Changes to an 87-residue minibinder against a Pseudomonas lipoprotein

The target is a lipoprotein from Pseudomonas, possibly a single domain of it.

Target sequence: MLKAIGAAWLIATAVAVSGCAGDINKAPVTKQMRVSGDLEDVYYKLTAGAPSDSDCIKWIVRSAIYPKKGEFKIEYGPQSLSGPQIFSSIVGSRNGESVDLTMRDSTWIKNSPYIKAVSNYLESGVCR

Starting binder sequence: SKEEYQEQINAILIRIFSLEEEIMKFNDVESYEKAKKAIDKAIKLVKDIAAKDTDDAEYYEKVIAKLEDEADFLEKLLKEVKAKNGQ

Modelled complex:
Amino acid sequence: MLKAIGAAWLIATAVAVSGCAGDINKAPVTKQMRVSGDLEDVYYKLTAGAPSDSDCIKWIVRSAIYPKKGEFKIEYGPQSLSGPQIFSSIVGSRNGESVDLTMRDSTWIKNSPYIKAVSNYLESGVCR
Amino acid sequence: SKEEYQEQINAILIRIFSLEEEIMKFNDVESYEKAKKAIDKAIKLVKDIAAKDTDDAEYYEKVIAKLEDEADFLEKLLKEVKAKNGQ
Repeated sequence: MLKAIGAAWLIATAVAVSGCAGDINKAPVTKQMRVSGDLEDVYYKLTAGAPSDSDCIKWIVRSAIYPKKGEFKIEYGPQSLSGPQIFSSIVGSRNGESVDLTMRDSTWIKNSPYIKAVSNYLESGVCR
Repeated sequence: SKEEYQEQINAILIRIFSLEEEIMKFNDVESYEKAKKAIDKAIKLVKDIAAKDTDDAEYYEKVIAKLEDEADFLEKLLKEVKAKNGQ
């Protein structure tokens, strides 16, 4: 016996999966930097160790570190009535005694002030 | 210059979502109207930029579309708030 209901479910499932927009992981790379230090020290500097209530951390939407993978990810953006908006991300990858930072902006906010502030912080110590 | 245009667009986008945070706090006609007015001005500004920098037209069209969607969304919510308040 064939059941026609199963075909309708597959179509609905495919539509739901394709409805995700603005995936920051697919956004273009806007900046790359290399920062000396181990993975966990660089992650701390960019998160809990950054000046409180500064442009370097106040818009962090979420962050995670994966030490066994040798990677961390930090996502930035504003809150909105429809939930948080992810405008930018920084992915850190261990590279010997350094961390390679890959910075991405969403397709409609380029050279974001989040990436600018973090870049200035890493280069000069000033979150602006 | 293109760098100045991008800084203006970034500032606009951040400003608009900051005004949405005020809406989340107050949820009143004034906060919605303030945000809607800011979006209407932002759309006009991005259209002016697009007329000056035709090389990036596809990008500016995406920004304008996003702003128009946000304006429509806020307008729907504003009508609901006015209806509840007996406007």

All structures and binding effects here are model predictions, and experiments might show otherwise.

The first trial makes the binder changes L13→Q and Y32→H. L13, in helix 1, rests against target F87 and W108, while Y32, in helix 2, grazes target L81. Set against the starting design, the variant's predicted binding is far inferior. It has no reliable placement on the target, possibly because a polar amide suits the two aromatic rings poorly. The starting sequence remains the working design.

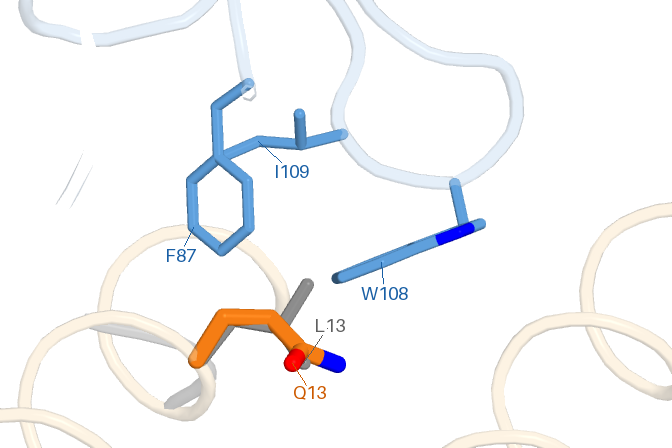
L13→Q beside target F87, W108 and I109, with the old side chain gray, the new one orange and target residues blue. The close-ups each come from a single predicted structure, whose polar contacts are dashed; the description keeps to bonds found in a majority of the models.

Trial 2 pairs F17→Q with L77→K. Binder F17, in helix 1, lies against target P78, S80, Q85 and F87, and L77, in helix 3, only brushes target L81. Predicted affinity is greatly reduced, and the pair is dropped. The binding geometry is uncertain, but losing a broad ring at 17 is a plausible cause.

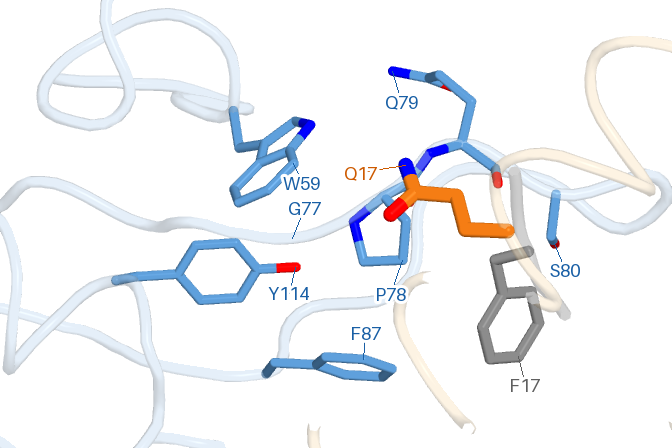
F17→Q near target P78, S80 and F87.

Trial 3 introduces L13→Y and M24→Y, where the old helix 1 residues meet target F87 and W108, and target S80 and L81, respectively. The pair is predicted to be strongly destabilizing for binding and is not kept. No dependable complex emerges, and either tyrosine may be too bulky for its site.

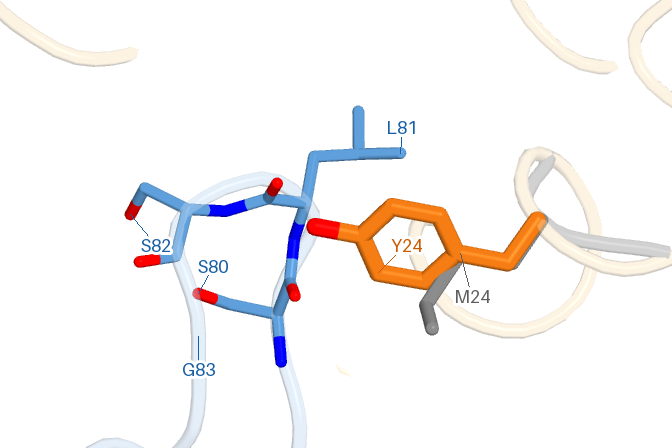
M24→Y near target S80, L81 and S82.

Trial 4 combines Q6→E, N10→A, Y59→E and K66→E. In helix 1, Q6 touches target K110, and N10 touches target I109 and hydrogen-bonds to the K110 backbone. In helix 3, Y59 and K66 flank target W108, with Y59 also bonding to its backbone and touching K110. The set severely impairs predicted binding and is discarded. The variant cannot be placed with confidence, perhaps because it gives up two hydrogen-bonding groups and much of the cover over W108.

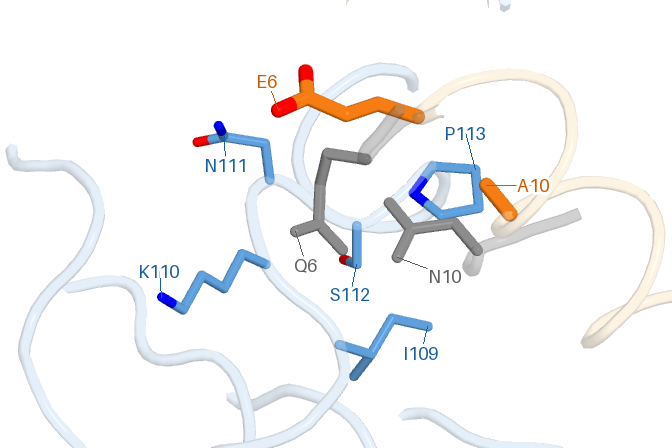
N10→A and Q6→E near target I109, K110 and N111.

Trial 5 makes Q6→E, E7→I, F17→L and L77→R. Binder Q6 touches target K110, E7 has no consistent partner, F17 spans target P78, S80, Q85 and F87, and L77 skims target L81. With these changes the binder is expected to bind much worse, so the working design stands. The arrangement is unresolved. Leucine may not fill the space of the ring at 17, though the other changes could contribute.

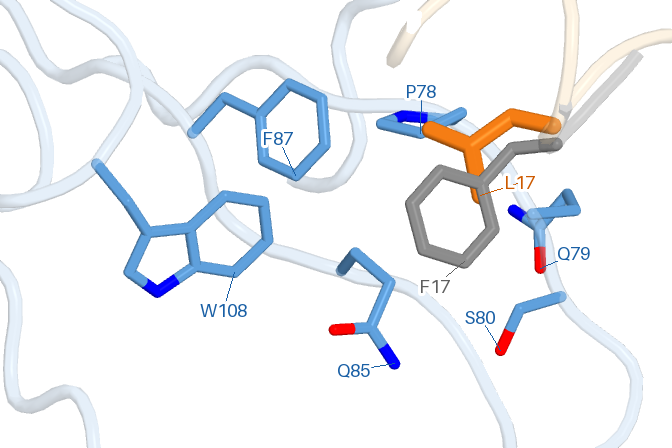
F17→L near target P78, Q85 and F87.

Trial 6 tests I14→A and L77→I. Binder I14, in helix 1, contacts target W59, P113 and Y114, while L77 is marginal to target L81. Carrying both changes, the binder forms a much weaker predicted interaction, and neither is retained. No clear binding mode appears, and alanine probably leaves a nonpolar patch of the target uncovered.

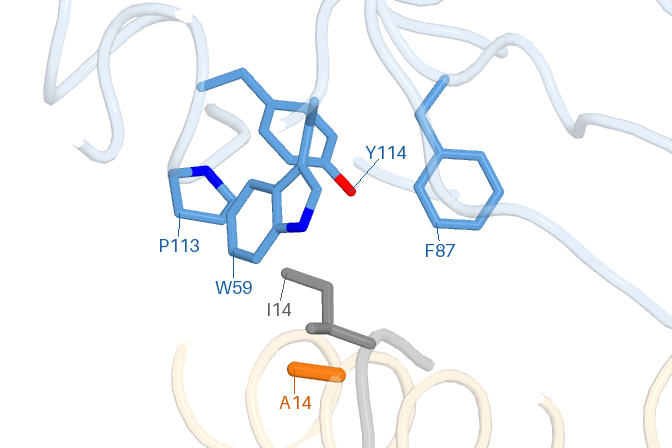
I14→A near target W59, P113 and Y114.

Trial 7 brings L13→K, at the contact with target F87 and W108, and I23→L, at a helix 1 contact with target L81. Compared with the working design, predicted binding is far inferior, and the variant is set aside. Its position on the target is uncertain. Burying a charge at 13 seems a likelier cost than exchanging isomers at 23.

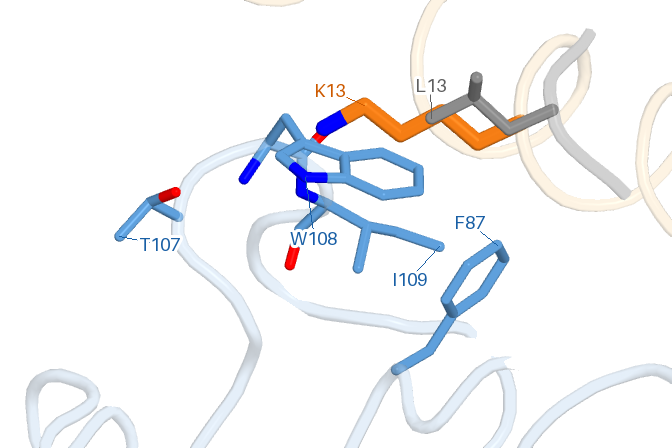
L13→K beside target F87 and W108.

Trial 8 alters helix 1 with L13→M, I14→L, F17→W and I23→M. Together the old residues cover target F87 and W108, the patch of W59, P113 and Y114, and the loop from P78 to Q85. Computed affinity falls steeply, and the set is rejected. The model finds no trustworthy complex even though all four positions stay hydrophobic, which suggests that shape matters along this face.

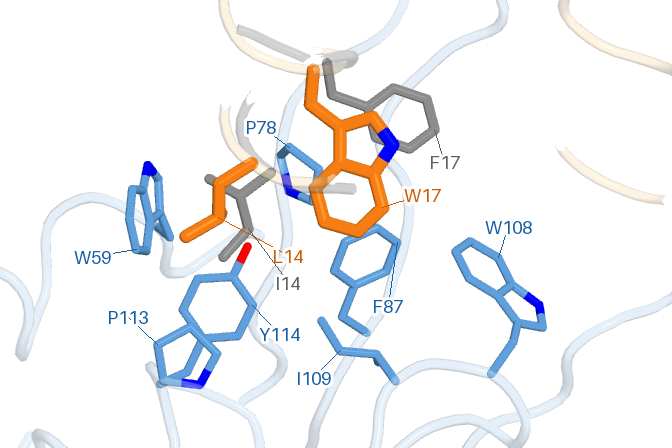
F17→W and I14→L near target W59, P78, F87 and Y114.

Trial 9 makes E20→I, E21→Q, F73→Y and L77→I. In helix 1, E20 touches target S80 and L81 and hydrogen-bonds to the L81 backbone, and E21 touches target Q79. In helix 3, F73 rests on target L81 and L77 grazes it. The combination is predicted to stabilize binding and becomes the working design.

Binder I20 keeps only a nonpolar contact with target L81, Q21 stays on Q79, Y73 reaches both L81 and S82, and I77 has no regular partner. Elsewhere, binder D56 gains a salt bridge to target K110 and binder E70 a hydrogen bond to target S80, while binder N10 and I23 lose contact with I109 and L81, respectively. The wider reach at 73 and the new polar links may account for the gain, but no single change can be credited.

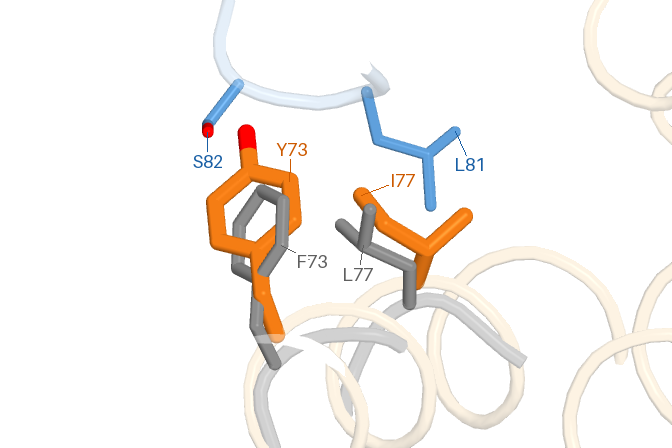
F73→Y and L77→I near target L81 and S82.

Trial 10 tests E3→I and Y73→R. Binder E3, early in helix 1, brushes target N111, and Y73 lies on target L81 and S82. The pair scarcely moves predicted binding and is not adopted. I3 remains peripheral, R73 touches only S82, and binder M24 and E70 lose their links to target S80. Position 73 therefore appears not to require a ring.

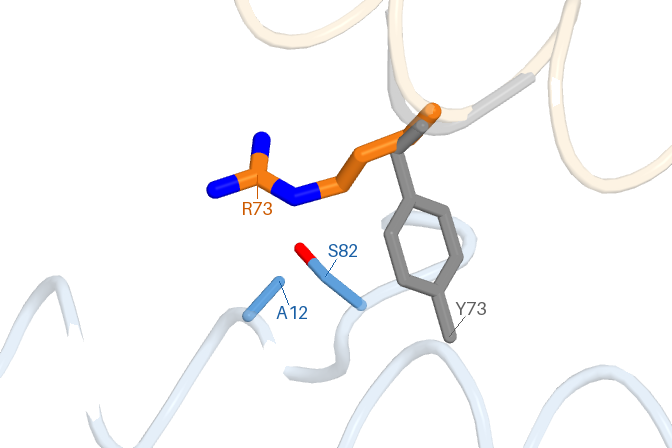
Y73→R near target S82 and A12.

Trial 11 combines M24→Y and Y73→W, replacing binder residues that both touch target L81, along with S80 and S82, respectively. The binder is expected to bind much worse, and the working design is unchanged. There is no convincing placement, possibly because the larger rings crowd this target loop. M24→Y also features in trial 3, but is never tested alone.

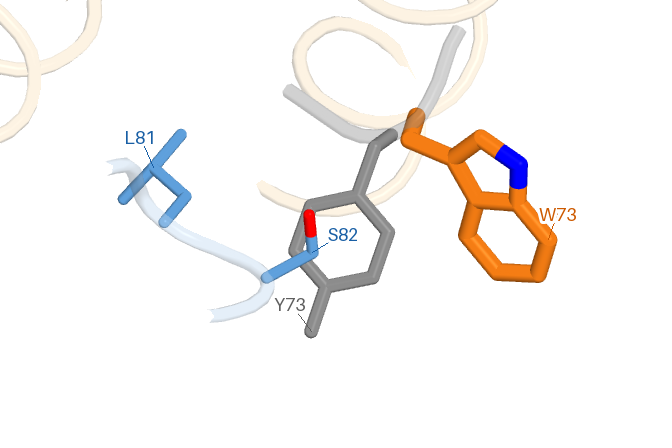
Y73→W near target L81 and S82.

Trial 12 makes I20→E, restoring the starting residue, and Y59→F. Binder I20 touches target L81, and Y59 now lies against target W108 and K110 without its earlier hydrogen bond. The variant's predicted interaction is stronger than that of the working design, which it replaces.

E20 again bonds to the target L81 backbone, and F59 adds target I109 to its contacts. Binder Q6 and E7 engage target N111, and E7 forms a salt bridge with target K116, while binder M24 and E70 lose target S80. The restored bond and a more nonpolar ring at 59 could each help, and the trial does not separate them.

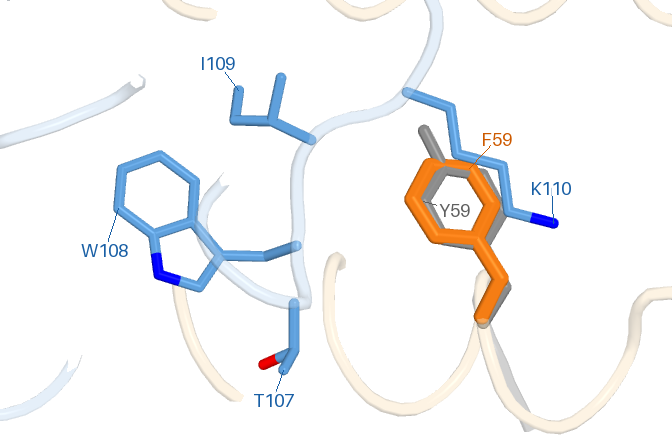
Y59→F near target W108, I109 and K110.

Trial 13 pairs E3→A, at the fringe of target N111, with L13→M, against target F87 and W108. Measured against the working design in the model, binding is far inferior, and the pair is dropped. A3 and M13 keep the same partners, and only the hydrogen bond from binder E7 to N111 disappears, so the contacts hardly explain the size of the loss. Since position 3 accepts isoleucine in trial 10, a poorer fit of methionine at 13 is the likelier cause.

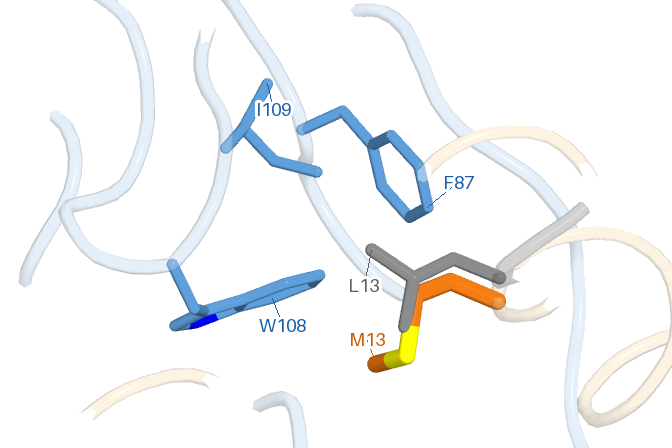
L13→M beside target F87, W108 and I109.

Trial 14 makes K62→A and Y73→F in helix 3. Binder K62 touches target T107 and W108, and Y73 touches target L81 and S82. Predicted affinity is essentially unchanged, and the working design stays. A62 retains W108 and F73 retains both partners, suggesting that neither the lysine's reach nor the tyrosine's hydroxyl is essential.

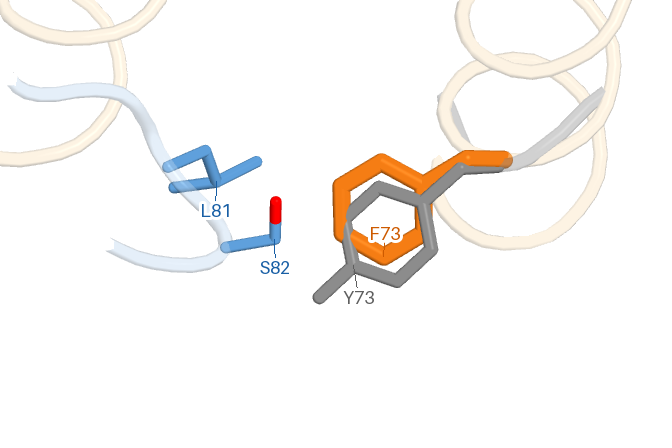
Y73→F near target L81 and S82.

Trial 15 combines L13→E, F17→H, K62→A and K66→L. Binder L13 and F17 share target F87, L13, K62 and K66 all touch target W108, and K66 hydrogen-bonds to target Q85. The set is computed to be strongly destabilizing for binding and is discarded. No reliable complex results. K62→A is tolerated in trial 14, so suspicion falls on the polar replacements at 13 and 17 or the loss of K66.

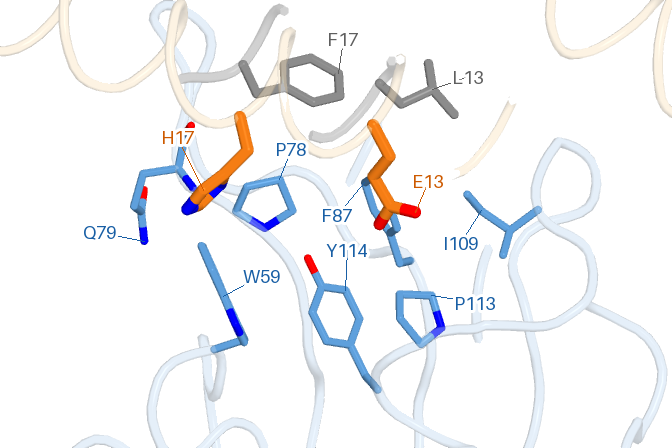
F17→H and L13→E near target P78, F87 and I109.

Trial 16 alters helix 3 with K62→R, E70→M, L74→F and K84→F. Binder K62 meets target T107 and W108, E70 skims target S82 and Q85, L74 skims target L81, and K84 has no regular partner. The changes badly impair predicted binding and are not kept. The variant's placement is uncertain, and the old contacts, mostly slight, offer no clear explanation.

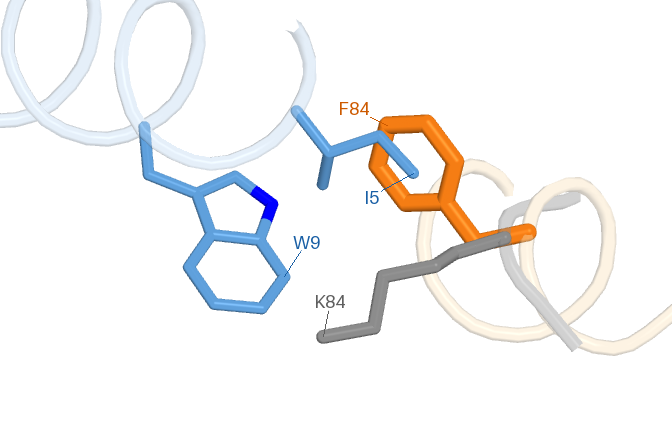
K84→F near target I5 and W9.

Trial 17 makes F17→V, Y32→E, D56→E and Y73→L. Binder F17 covers target P78, S80, Q85 and F87, Y32 grazes target L81, loop residue D56 pairs with target K110, and Y73 touches target L81 and S82. The variant is expected to bind much worse and is set aside. It has no well-defined binding mode. Valine may be too small at 17, although that change is not isolated.

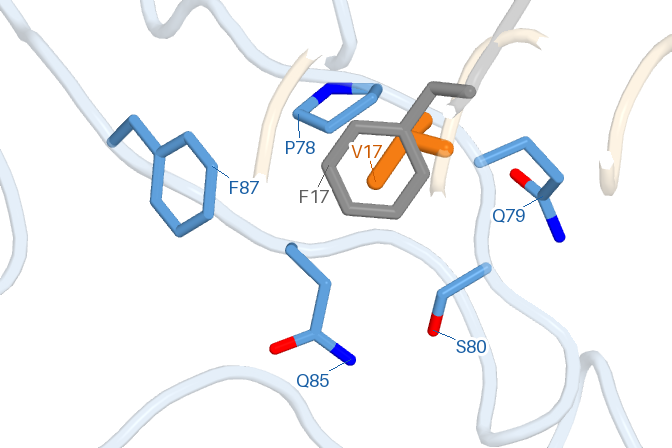
F17→V near target P78, S80, Q85 and F87.

Trial 18 tests L13→I, E20→V, Y73→L and E80→D. Binder L13 rests on target F87 and W108, E20 bonds to the target L81 backbone, Y73 touches target L81 and S82, and E80 has no consistent contact. The predicted interaction is far weaker than that of the working design, which is retained. The complex is unresolved. Trial 9 improves without glutamate at 20, so the altered shape at 13 or 73 may matter more.

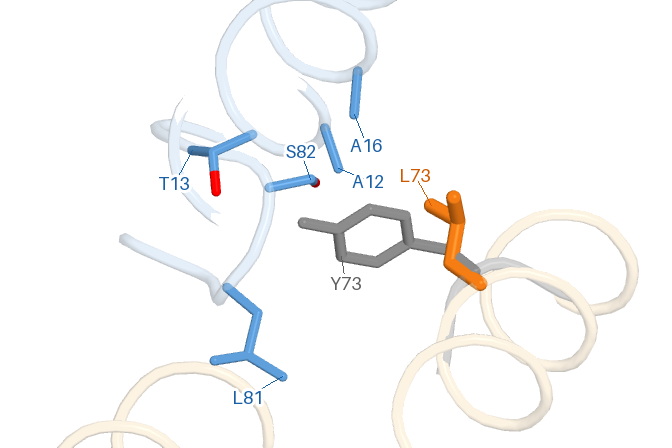
Y73→L near target L81 and S82.

Trial 19 pairs I9→A with Y73→F. Binder I9, in helix 1, has no consistent target contact, and Y73 lies on target L81 and S82. Predicted binding proves far inferior to that of the working design, and the pair is dropped.

A9 stays off the target and F73 keeps its partners. Binder N10 gains target I109 and a bond to the W108 backbone but loses its bond to the N111 backbone, while binder Q6 loses target N111 and binder E7 loses target K116. Because Y73→F is tolerated in trial 14, I9→A is the likelier cause, perhaps by loosening the support for helix 1.

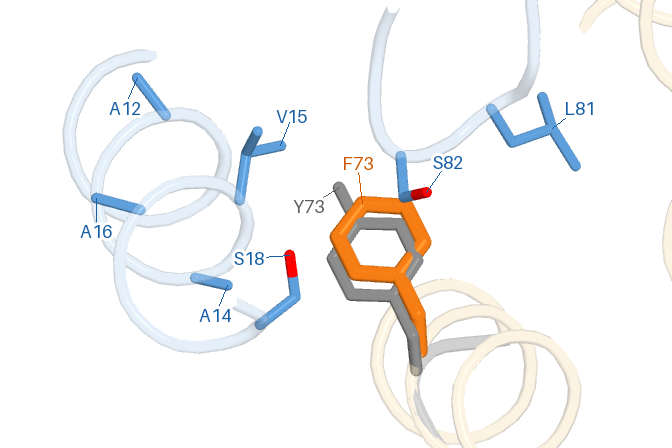
Y73→F near target L81 and S82.

The best design overall is that of trial 12, carrying E21→Q, Y59→F, F73→Y and L77→I. It has a confidently modelled interface and is predicted to bind far better than the starting design.

Final binder sequence: SKEEYQEQINAILIRIFSLEQEIMKFNDVESYEKAKKAIDKAIKLVKDIAAKDTDDAEFYEKVIAKLEDEADYLEKILKEVKAKNGQ

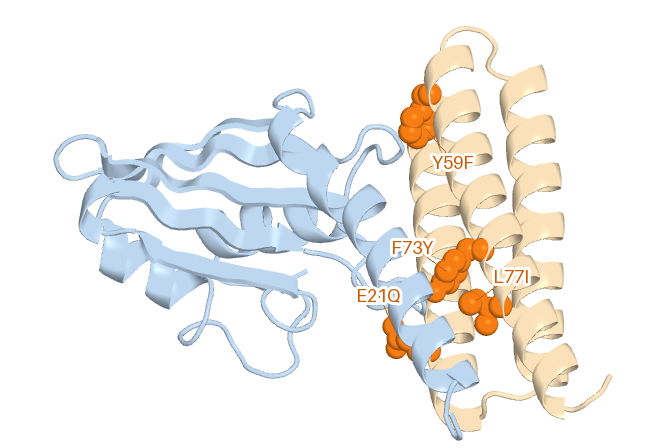
The whole final complex, with the target pale blue, the binder pale orange and side chains that differ from the start as orange spheres.

The predictions favor a closely fitted hydrophobic center, with binder L13, I14 and F17 around target F87, and binder L13, F59, V63 and K66 around target W108. Leucine at 13, isoleucine at 14 and phenylalanine at 17 appear worth preserving. Every variant that changes one, even conservatively, has much poorer predicted binding, though always with other changes present.

At the target loop from Q79 to S82, the favored arrangement has binder E20 and Q21 bonding to the backbone and I23, M24 and Y73 surrounding target L81. Position 73 also accepts phenylalanine or arginine, and position 62, beside target W108, accepts alanine. Polar links complete the modelled interface, joining binder N10 to the target K110 and N111 backbone, binder E7 to target N111 and K116, binder D56 to target K110, and binder K66 to target Q85. The predictions argue against polar or reshaped side chains in the center, tyrosine at 24, tryptophan or leucine at 73, and trimming binder I9, which seems to matter without touching the target.